# Mutating a nanobody against an NTF2 domain-containing protein

The target is an NTF2 domain-containing protein from the fish *Gouania willdenowi*. The binding site spans its N-terminal tail, the helix that follows, a second helical patch, and a loop and strand nearer the C-terminus. The binder is a 118-residue nanobody. All structures and binding effects described here are computed, not measured.

Target sequence: MMEKPSAQVAGRAFVRHYYTVLYKEPENLHSFYGKDSLYIHGGLVSNGRSEIQKRVTELSLRDCNTRIRHMDAHFTLSEGIVVQVMGEQSNNMQPMRRFMQTFFLAPEGTAANKFYIHNNMFTYQDEICFSHNFT

Starting nanobody: QVQLVEYGGGSVQAGGYLRLSCVASGSNIRFDLWGWYRQAPGKERELVASIEGEDDTKYADSVKGRFTISRDNAKNTVYLQMNSLKPEDTAVYYCAAIRVGSSLVLYWGQGTQVTVSS

Co-folded model of the target and the binder:
Amino acid sequence: MMEKPSAQVAGRAFVRHYYTVLYKEPENLHSFYGKDSLYIHGGLVSNGRSEIQKRVTELSLRDCNTRIRHMDAHFTLSEGIVVQVMGEQSNNMQPMRRFMQTFFLAPEGTAANKFYIHNNMFTYQDEICFSHNFT
Amino acid sequence: QVQLVEYGGGSVQAGGYLRLSCVASGSNIRFDLWGWYRQAPGKERELVASIEGEDDTKYADSVKGRFTISRDNAKNTVYLQMNSLKPEDTAVYYCAAIRVGSSLVLYWGQGTQVTVSS
Repeated sequence: MMEKPSAQVAGRAFVRHYYTVLYKEPENLHSFYGKDSLYIHGGLVSNGRSEIQKRVTELSLRDCNTRIRHMDAHFTLSEGIVVQVMGEQSNNMQPMRRFMQTFFLAPEGTAANKFYIHNNMFTYQDEICFSHNFT
Repeated sequence: QVQLVEYGGGSVQAGGYLRLSCVASGSNIRFDLWGWYRQAPGKERELVASIEGEDDTKYADSVKGRFTISRDNAKNTVYLQMNSLKPEDTAVYYCAAIRVGSSLVLYWGQGTQVTVSS
């Protein structure tokens, strides 16, 4: 019985491509997502490809250079893959900012070998505040 | 549609060498990552080596310095050169490939037996 590649190998390959598309073709970033996917950026939620495309445009993503400092991935429920990325990212020639992004990859249909982003969460670390937001 | 086929398995004495290849058949698909896995009887499958892009290679600690992974994009082929073979390397070796576009797609080969006798 054949087994799937390890989650670490699959997650790394996916993440490299994702950030390559972010750098080269940010207008096409929504293509990684499905119709019921959530894109969460700094706590703001976009649902589905159309809203996600609009949000990527509103964020004015341009020439985003991403430096990955750490990545973990492992299989989870429903044959999904959880991928956590920590690193630094610049946008439009601005200084690098530390970020964390978590992806939940889900199988497409019944085939267990093809995956899309079911949802993800992106946060810049310098936007985290503990003194007010503990409710 | 896309099929991965391993070649080059066989029996060899300890200290010997083998070269495995894995050829992708079908359309001219470029893969983002190739990997070699192995599974010995009664054990879990383990990653032996991987190559991402042109030359970003990684190896299991148990094979570092002895095994080398490489790829030939023109032939849609990945190789595993196995030197200084040990009986512990005895396993079925599987190649795997990953393609990433708007989705992540995983492929597996059927496997080839490698037997290292002492």

Numbering is sequential along each chain and follows no antibody scheme. In the starting model, the binder's CDR3 pairs backbone to backbone with target N113 and F115, CDR2 faces target R12 and R16, and the framework meets the target's tail. Every mutation is in the binder, and each mutant is compared with its parent, the best design up to that point.

## D32N and S103T

Following mutation of D to N at position 32 and S to T at position 103, the binder is predicted to bind more tightly. Position 32, in CDR1, has no steady target contact in either form. In CDR3, S103 lies against target K114, while threonine, with its extra methyl group, also reaches F115. Binder Y37 gains a hydrogen bond to target S6, and binder G101 loses one to target H17. Threonine's wider packing is a plausible cause, though neither mutation is tested alone. Both are carried forward.

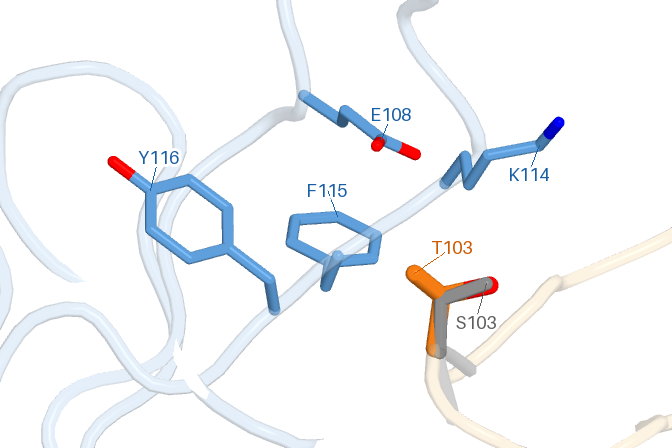
S103T beside target K114 and F115, with the old side chain in gray, the new one in orange and target residues in blue. The close-ups each come from a single predicted structure, whose polar contacts are dashed; the description keeps to bonds found in a majority of the models.

## G101A and L104F

The predicted outcome of G to A at position 101 and L to F at position 104 is a greatly destabilized complex. In the parent's CDR3, G101 only grazes target H17 and F32, whereas L104 packs against target F14 and F115 and forms a backbone hydrogen bond with the latter. The mutant cannot be placed reliably on the target, so its contacts are unknown. Either larger residue might crowd the loop. The parent is retained.

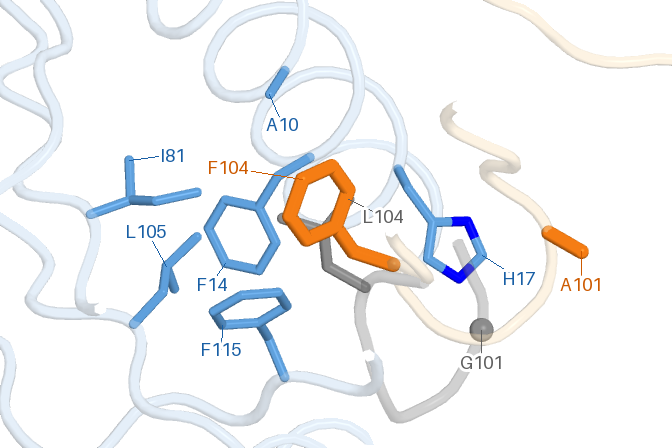
L104F and G101A near target A10, F14, H17 and F115.

## A96V

For this binder, A to V at position 96 is predicted to help binding greatly. Both residues rest on target P5 from the base of CDR3, but valine offers the proline ring more nonpolar surface and probably fills the space better. Elsewhere, binder R45 gains a hydrogen bond to the backbone of target E3, and binder L106 reaches target A10. The gain comes despite binder K58 approaching the similarly charged target R16. V96 joins the parent.

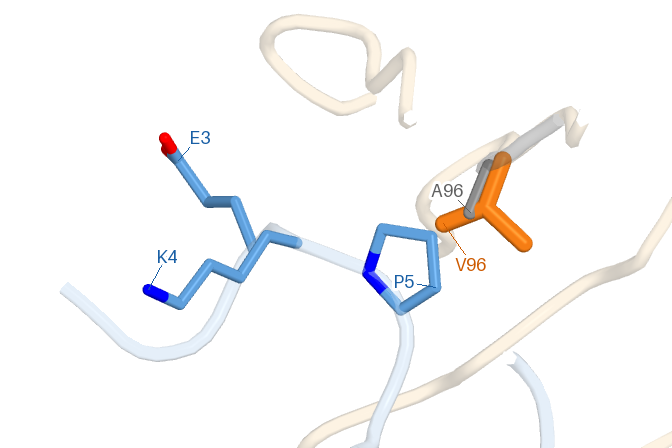
A96V next to target E3, K4 and P5.

## L104F

With L to F at position 104 tried alone, modelled binding drops sharply. Phenylalanine keeps leucine's contacts with target F14 and F115, including the backbone bond. However, binder L33 loses target V9 and binder Y37 loses its hydrogen bonds to target S6, while binder R45 and W108 gain interactions with target E3. This suggests that the bulky ring shifts the whole binder, and it may also account for the earlier double mutant. Leucine stays.

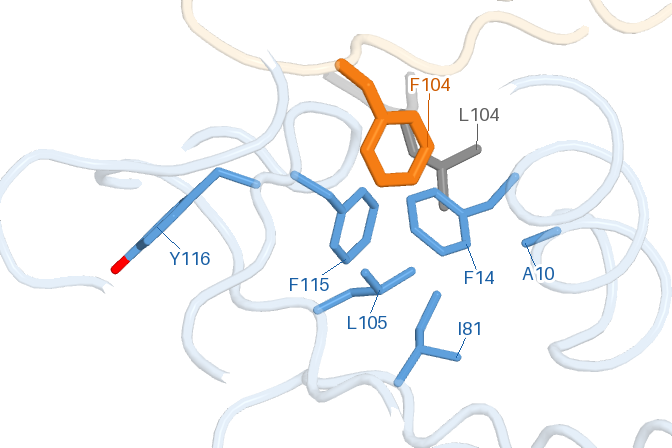
L104F among target A10, F14, I81, L105 and F115.

## D55G

Here D to G at position 55 keeps predicted binding about steady. Neither residue at this CDR2 position touches the target consistently. Binder K58 is no longer close to target R16, but no evident benefit follows, and the mutation is not adopted.

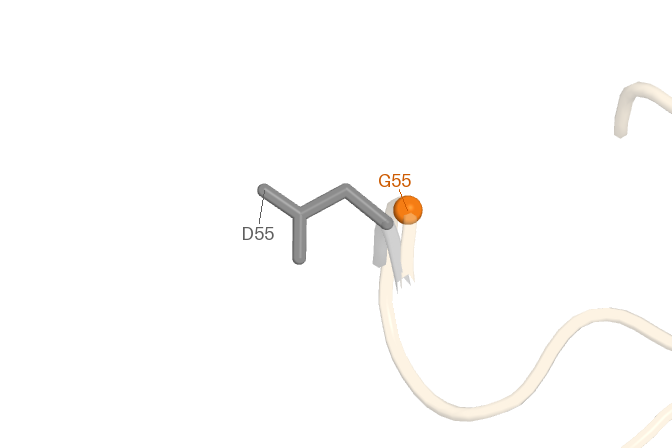
D55G, with no target residue near enough to be drawn.

## D56H and S102R

When D to H at position 56 and S to R at position 102 are applied, predicted binding remains essentially unchanged. In CDR2, histidine gives up aspartate's salt bridge to target R16. In CDR3, arginine keeps serine's contact with target S31 and forms a salt bridge to target E108, but also approaches the positive target residues R49 and K114. Gains and losses may cancel, or each may matter little. The parent is unchanged.

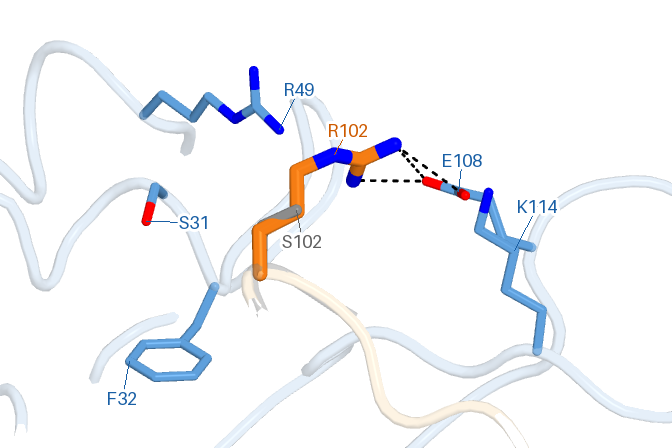
S102R with target S31, R49, E108 and K114.

## E52L and L106Y

Following mutation of E to L at position 52 and L to Y at position 106, tighter binding is predicted. In CDR2, E52 forms salt bridges with target R12 and R16. Leucine instead packs against both and against A13, plausibly using the nonpolar stems of the arginines, while binder D56 now pairs with both charges. In CDR3, tyrosine keeps the contacts with target P5 and F115 and the backbone bonds to N113, loses A10, and adds packing on K4 and N113. Binder L33 and L47 also gain contacts with target A13 and V9, respectively, although binder R45 loses its hydrogen bonds to the tail. The credit cannot be divided, and both mutations enter the parent.

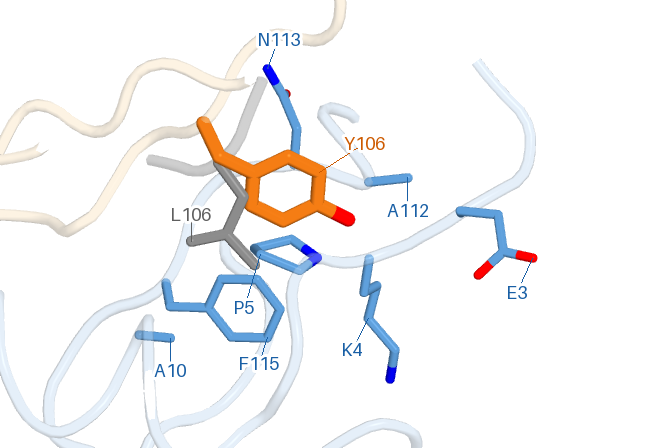
L106Y beside target K4, P5, A10, N113 and F115.

## S102I and Y107L

The computed outcome of S to I at position 102 and Y to L at position 107 is a much less stable complex. Isoleucine meets target S31 as serine does, and position 107 only brushes target N113 in either form. These contacts do not explain the loss, which might arise from the conformation of CDR3 itself. Neither mutation is kept.

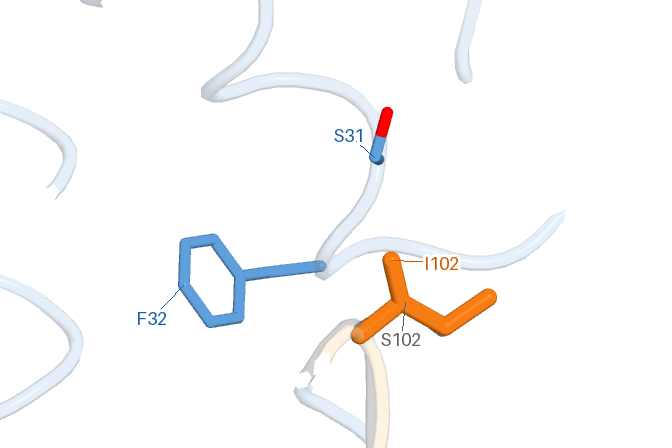
S102I near target S31 and F32.

## L52I and Y106L

For this binder, L to I at position 52 with Y to L at position 106 is expected to hinder binding severely. Isoleucine still touches target R12 and R16 but misses A13. Restoring leucine at 106 preserves the backbone bonds to target N113 but gives up K4. Binder I98 also moves from target P5 to V9 and A13. Each mutation thus removes packing gained with L52 and Y106, and either could be responsible. The parent stands.

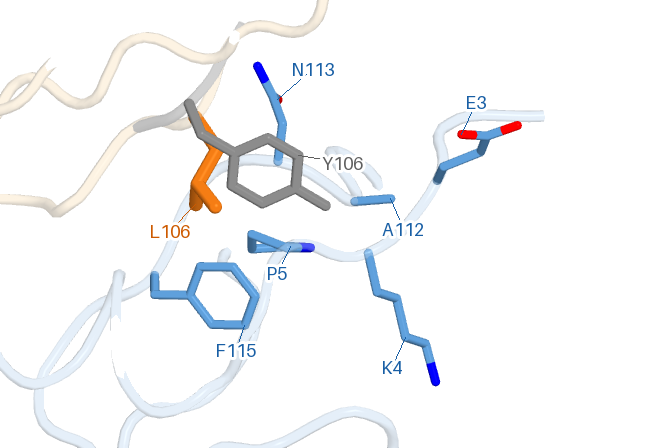
Y106L alongside target K4, P5, N113 and F115.

## I98T and L104G

With I to T at position 98 and L to G at position 104, modelled binding falls steeply. In the parent, I98 packs against target P5, and L104 against target A10, F14 and F115. No dependable bound arrangement emerges for the mutant. Both mutations strip nonpolar surface from CDR3, and glycine may also loosen the backbone that pairs with the target strand. Both are discarded.

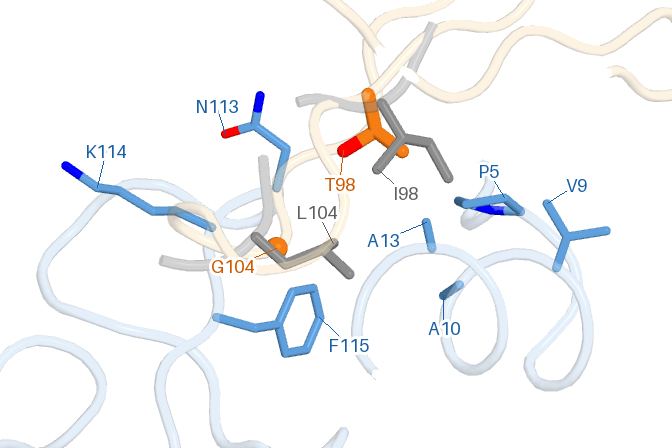
L104G and I98T laid onto the parent's pose, near target P5, V9, A10 and F115.

## L52F and D56Y

Here L to F at position 52 and D to Y at position 56 lower predicted binding substantially. Phenylalanine contacts target A13 and R16 but not R12. Tyrosine lies against target R16 without aspartate's salt bridges to the two arginines, and binder K58 also leaves target R12. Two neutral rings seem a poor match for this positive patch, so L52 and D56 remain.

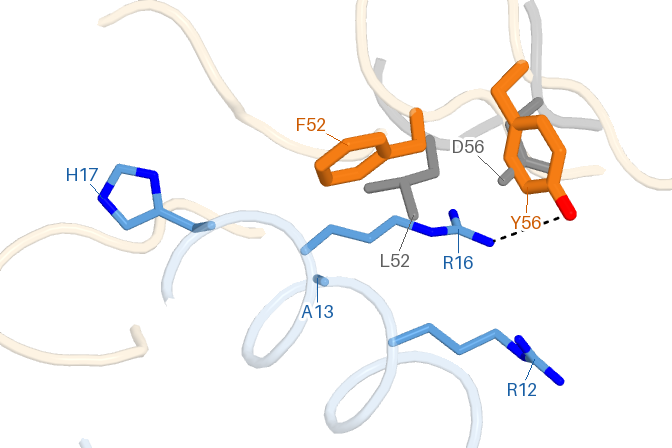
L52F and D56Y facing target R12, A13, R16 and H17.

## L104A

When L to A at position 104 is applied, contact with the target is predicted to weaken drastically. This single mutation leaves the binder without a reliable placement. Alanine could still make the backbone bond to target F115, so the likely deficit is leucine's packing against target A10, F14 and F115. Together with the phenylalanine and glycine mutants, this implies a pocket that needs filling but has little room to spare. Leucine is retained.

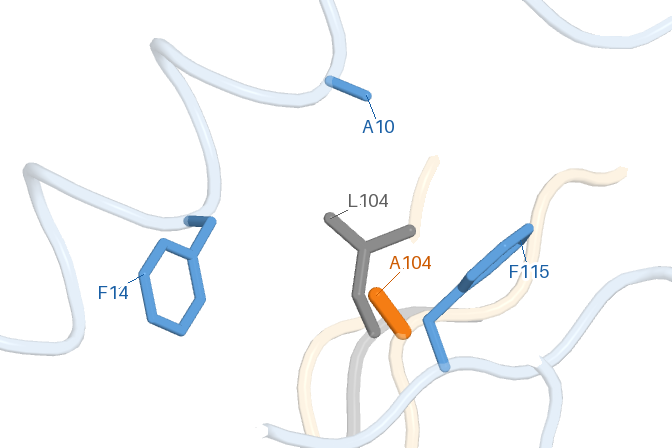
L104A laid onto the parent's pose, beside target A10, F14 and F115.

## L33T and V105T

Following mutation of L to T at position 33 and V to T at position 105, the binder is expected to bind less tightly. In CDR1, L33 packs against target V9 and A13, which the shorter, more polar threonine scarcely reaches. In CDR3, the contact at position 105 moves from target K114 to N113. Reduced nonpolar packing at either site could explain the loss, and the parent is kept.

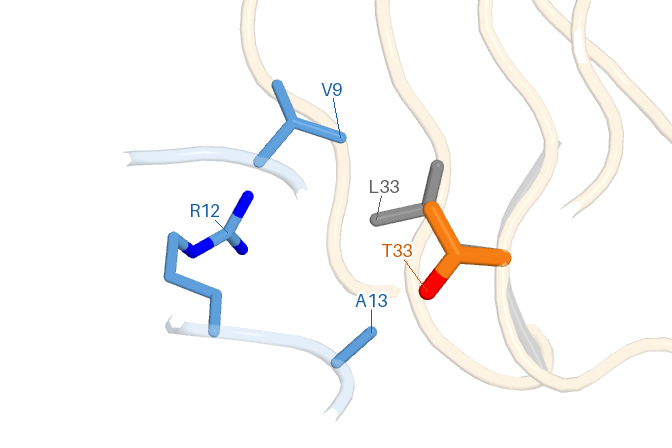
L33T opposite target V9, R12 and A13.

## S50G and S102L

The predicted outcome of S to G at position 50 and S to L at position 102 is a strongly destabilized complex. In the parent, S50 of CDR2 hydrogen-bonds to target R12, and S102 rests on target S31. The mutant's position on the target is too uncertain to assign contacts. Glycine removes the bonding hydroxyl, while leucine sets a hydrophobic group beside a polar residue, but their effects cannot be separated. Both serines stay.

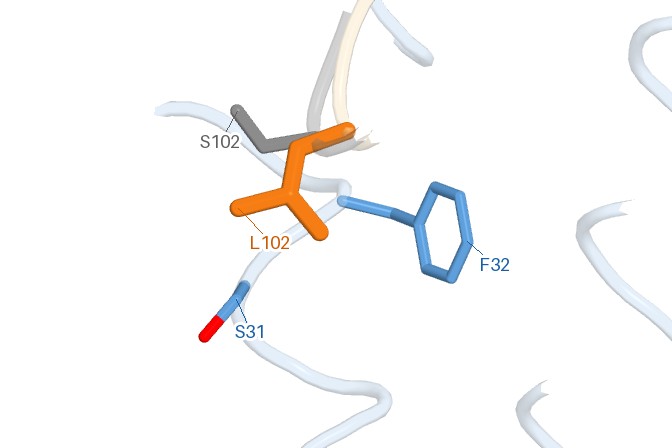
S102L next to target S31 and F32.

## L33W and L52F

For this binder, L to W at position 33 with L to F at position 52 is predicted to hinder binding. Tryptophan keeps target V9 but exchanges A13 for P5, while phenylalanine this time retains leucine's contacts with target R12, A13 and R16. Binder Y37 loses both its packing on target P5 and its hydrogen bonds to S6. The indole may displace Y37, a cost that new packing by binder V96, I98 and W108 apparently does not repay. Neither mutation is adopted.

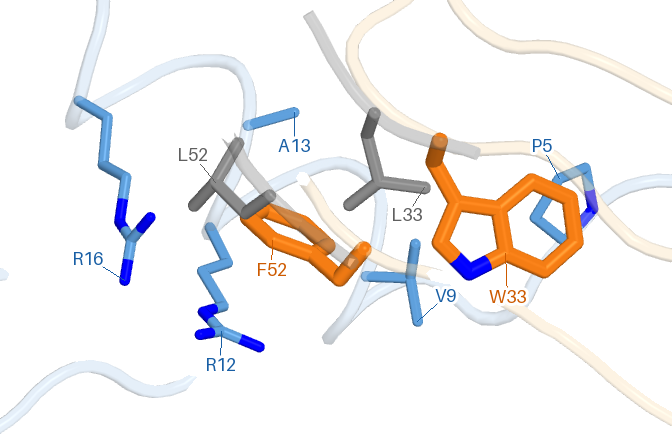
L52F and L33W along target P5, V9, R12, A13 and R16.

## L52H and G101D

With L to H at position 52 and G to D at position 101, modelled binding drops. Histidine keeps target A13 and R16 but loses R12, as does the salt bridge from binder D56. Binder I98 also leaves target P5. Aspartate at 101, like glycine, hardly meets target H17 and F32. The contacts point toward position 52, though an effect on the shape of CDR3 is also possible. The parent is retained.

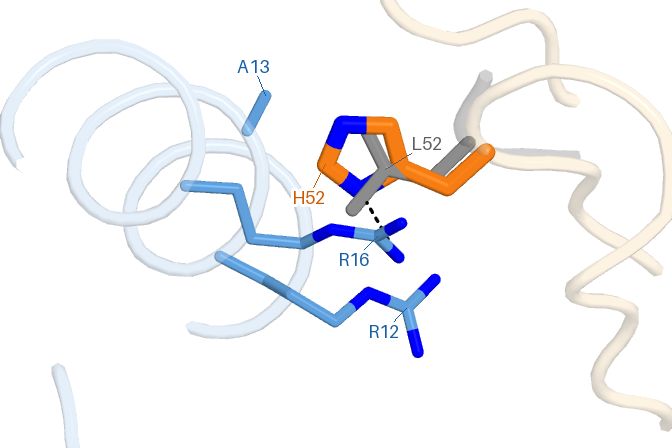
L52H against target R12, A13 and R16.

## The resulting design

The best design carries D32N, E52L, A96V, S103T and L106Y. It is predicted to bind far better than the starting nanobody, and its interface is modelled with confidence.

Final nanobody: QVQLVEYGGGSVQAGGYLRLSCVASGSNIRFNLWGWYRQAPGKERELVASILGEDDTKYADSVKGRFTISRDNAKNTVYLQMNSLKPEDTAVYYCVAIRVGSTLVYYWGQGTQVTVSS

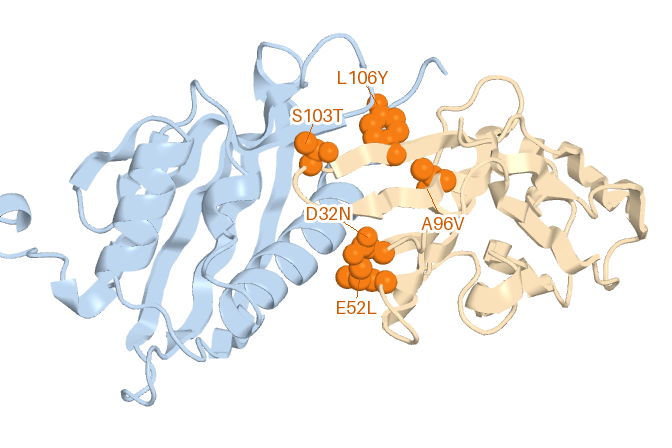
The whole final complex, with the target in pale blue, the binder in pale orange and side chains that differ from the start as orange spheres.

## What the target wants from a binder

The predictions favor a CDR3 that pairs with the backbone of target N113 and F115 and surrounds that pairing with well-fitted side chains. The clearest single-position evidence supports leucine at binder position 104, against target A10, F14 and F115, and valine at 96, introduced beside target P5. Threonine at 103 and tyrosine at 106 extend the packing, though each is supported only in combination with another mutation. Binder V100 covers target A13, F14 and H17, while binder Y37, R45, I98 and W108 hold the target's tail.

Along the target helix, the models favor medium-sized aliphatic residues flanked by polar partners: binder L33 on target V9 and A13, binder L52 against R12, A13 and R16, and binder S50 and D56 engaging the arginines. Position 55 appears tolerant.

The predictions argue most directly against shrinking or enlarging L104. More tentatively, since these mutations come in pairs, they disfavor rings or isoleucine at 52, threonine or tryptophan at 33, and aliphatic residues at 102. They also caution against mutations that disturb the hydrogen bonds between binder Y37 and target S6, even where contacts at the mutated position survive.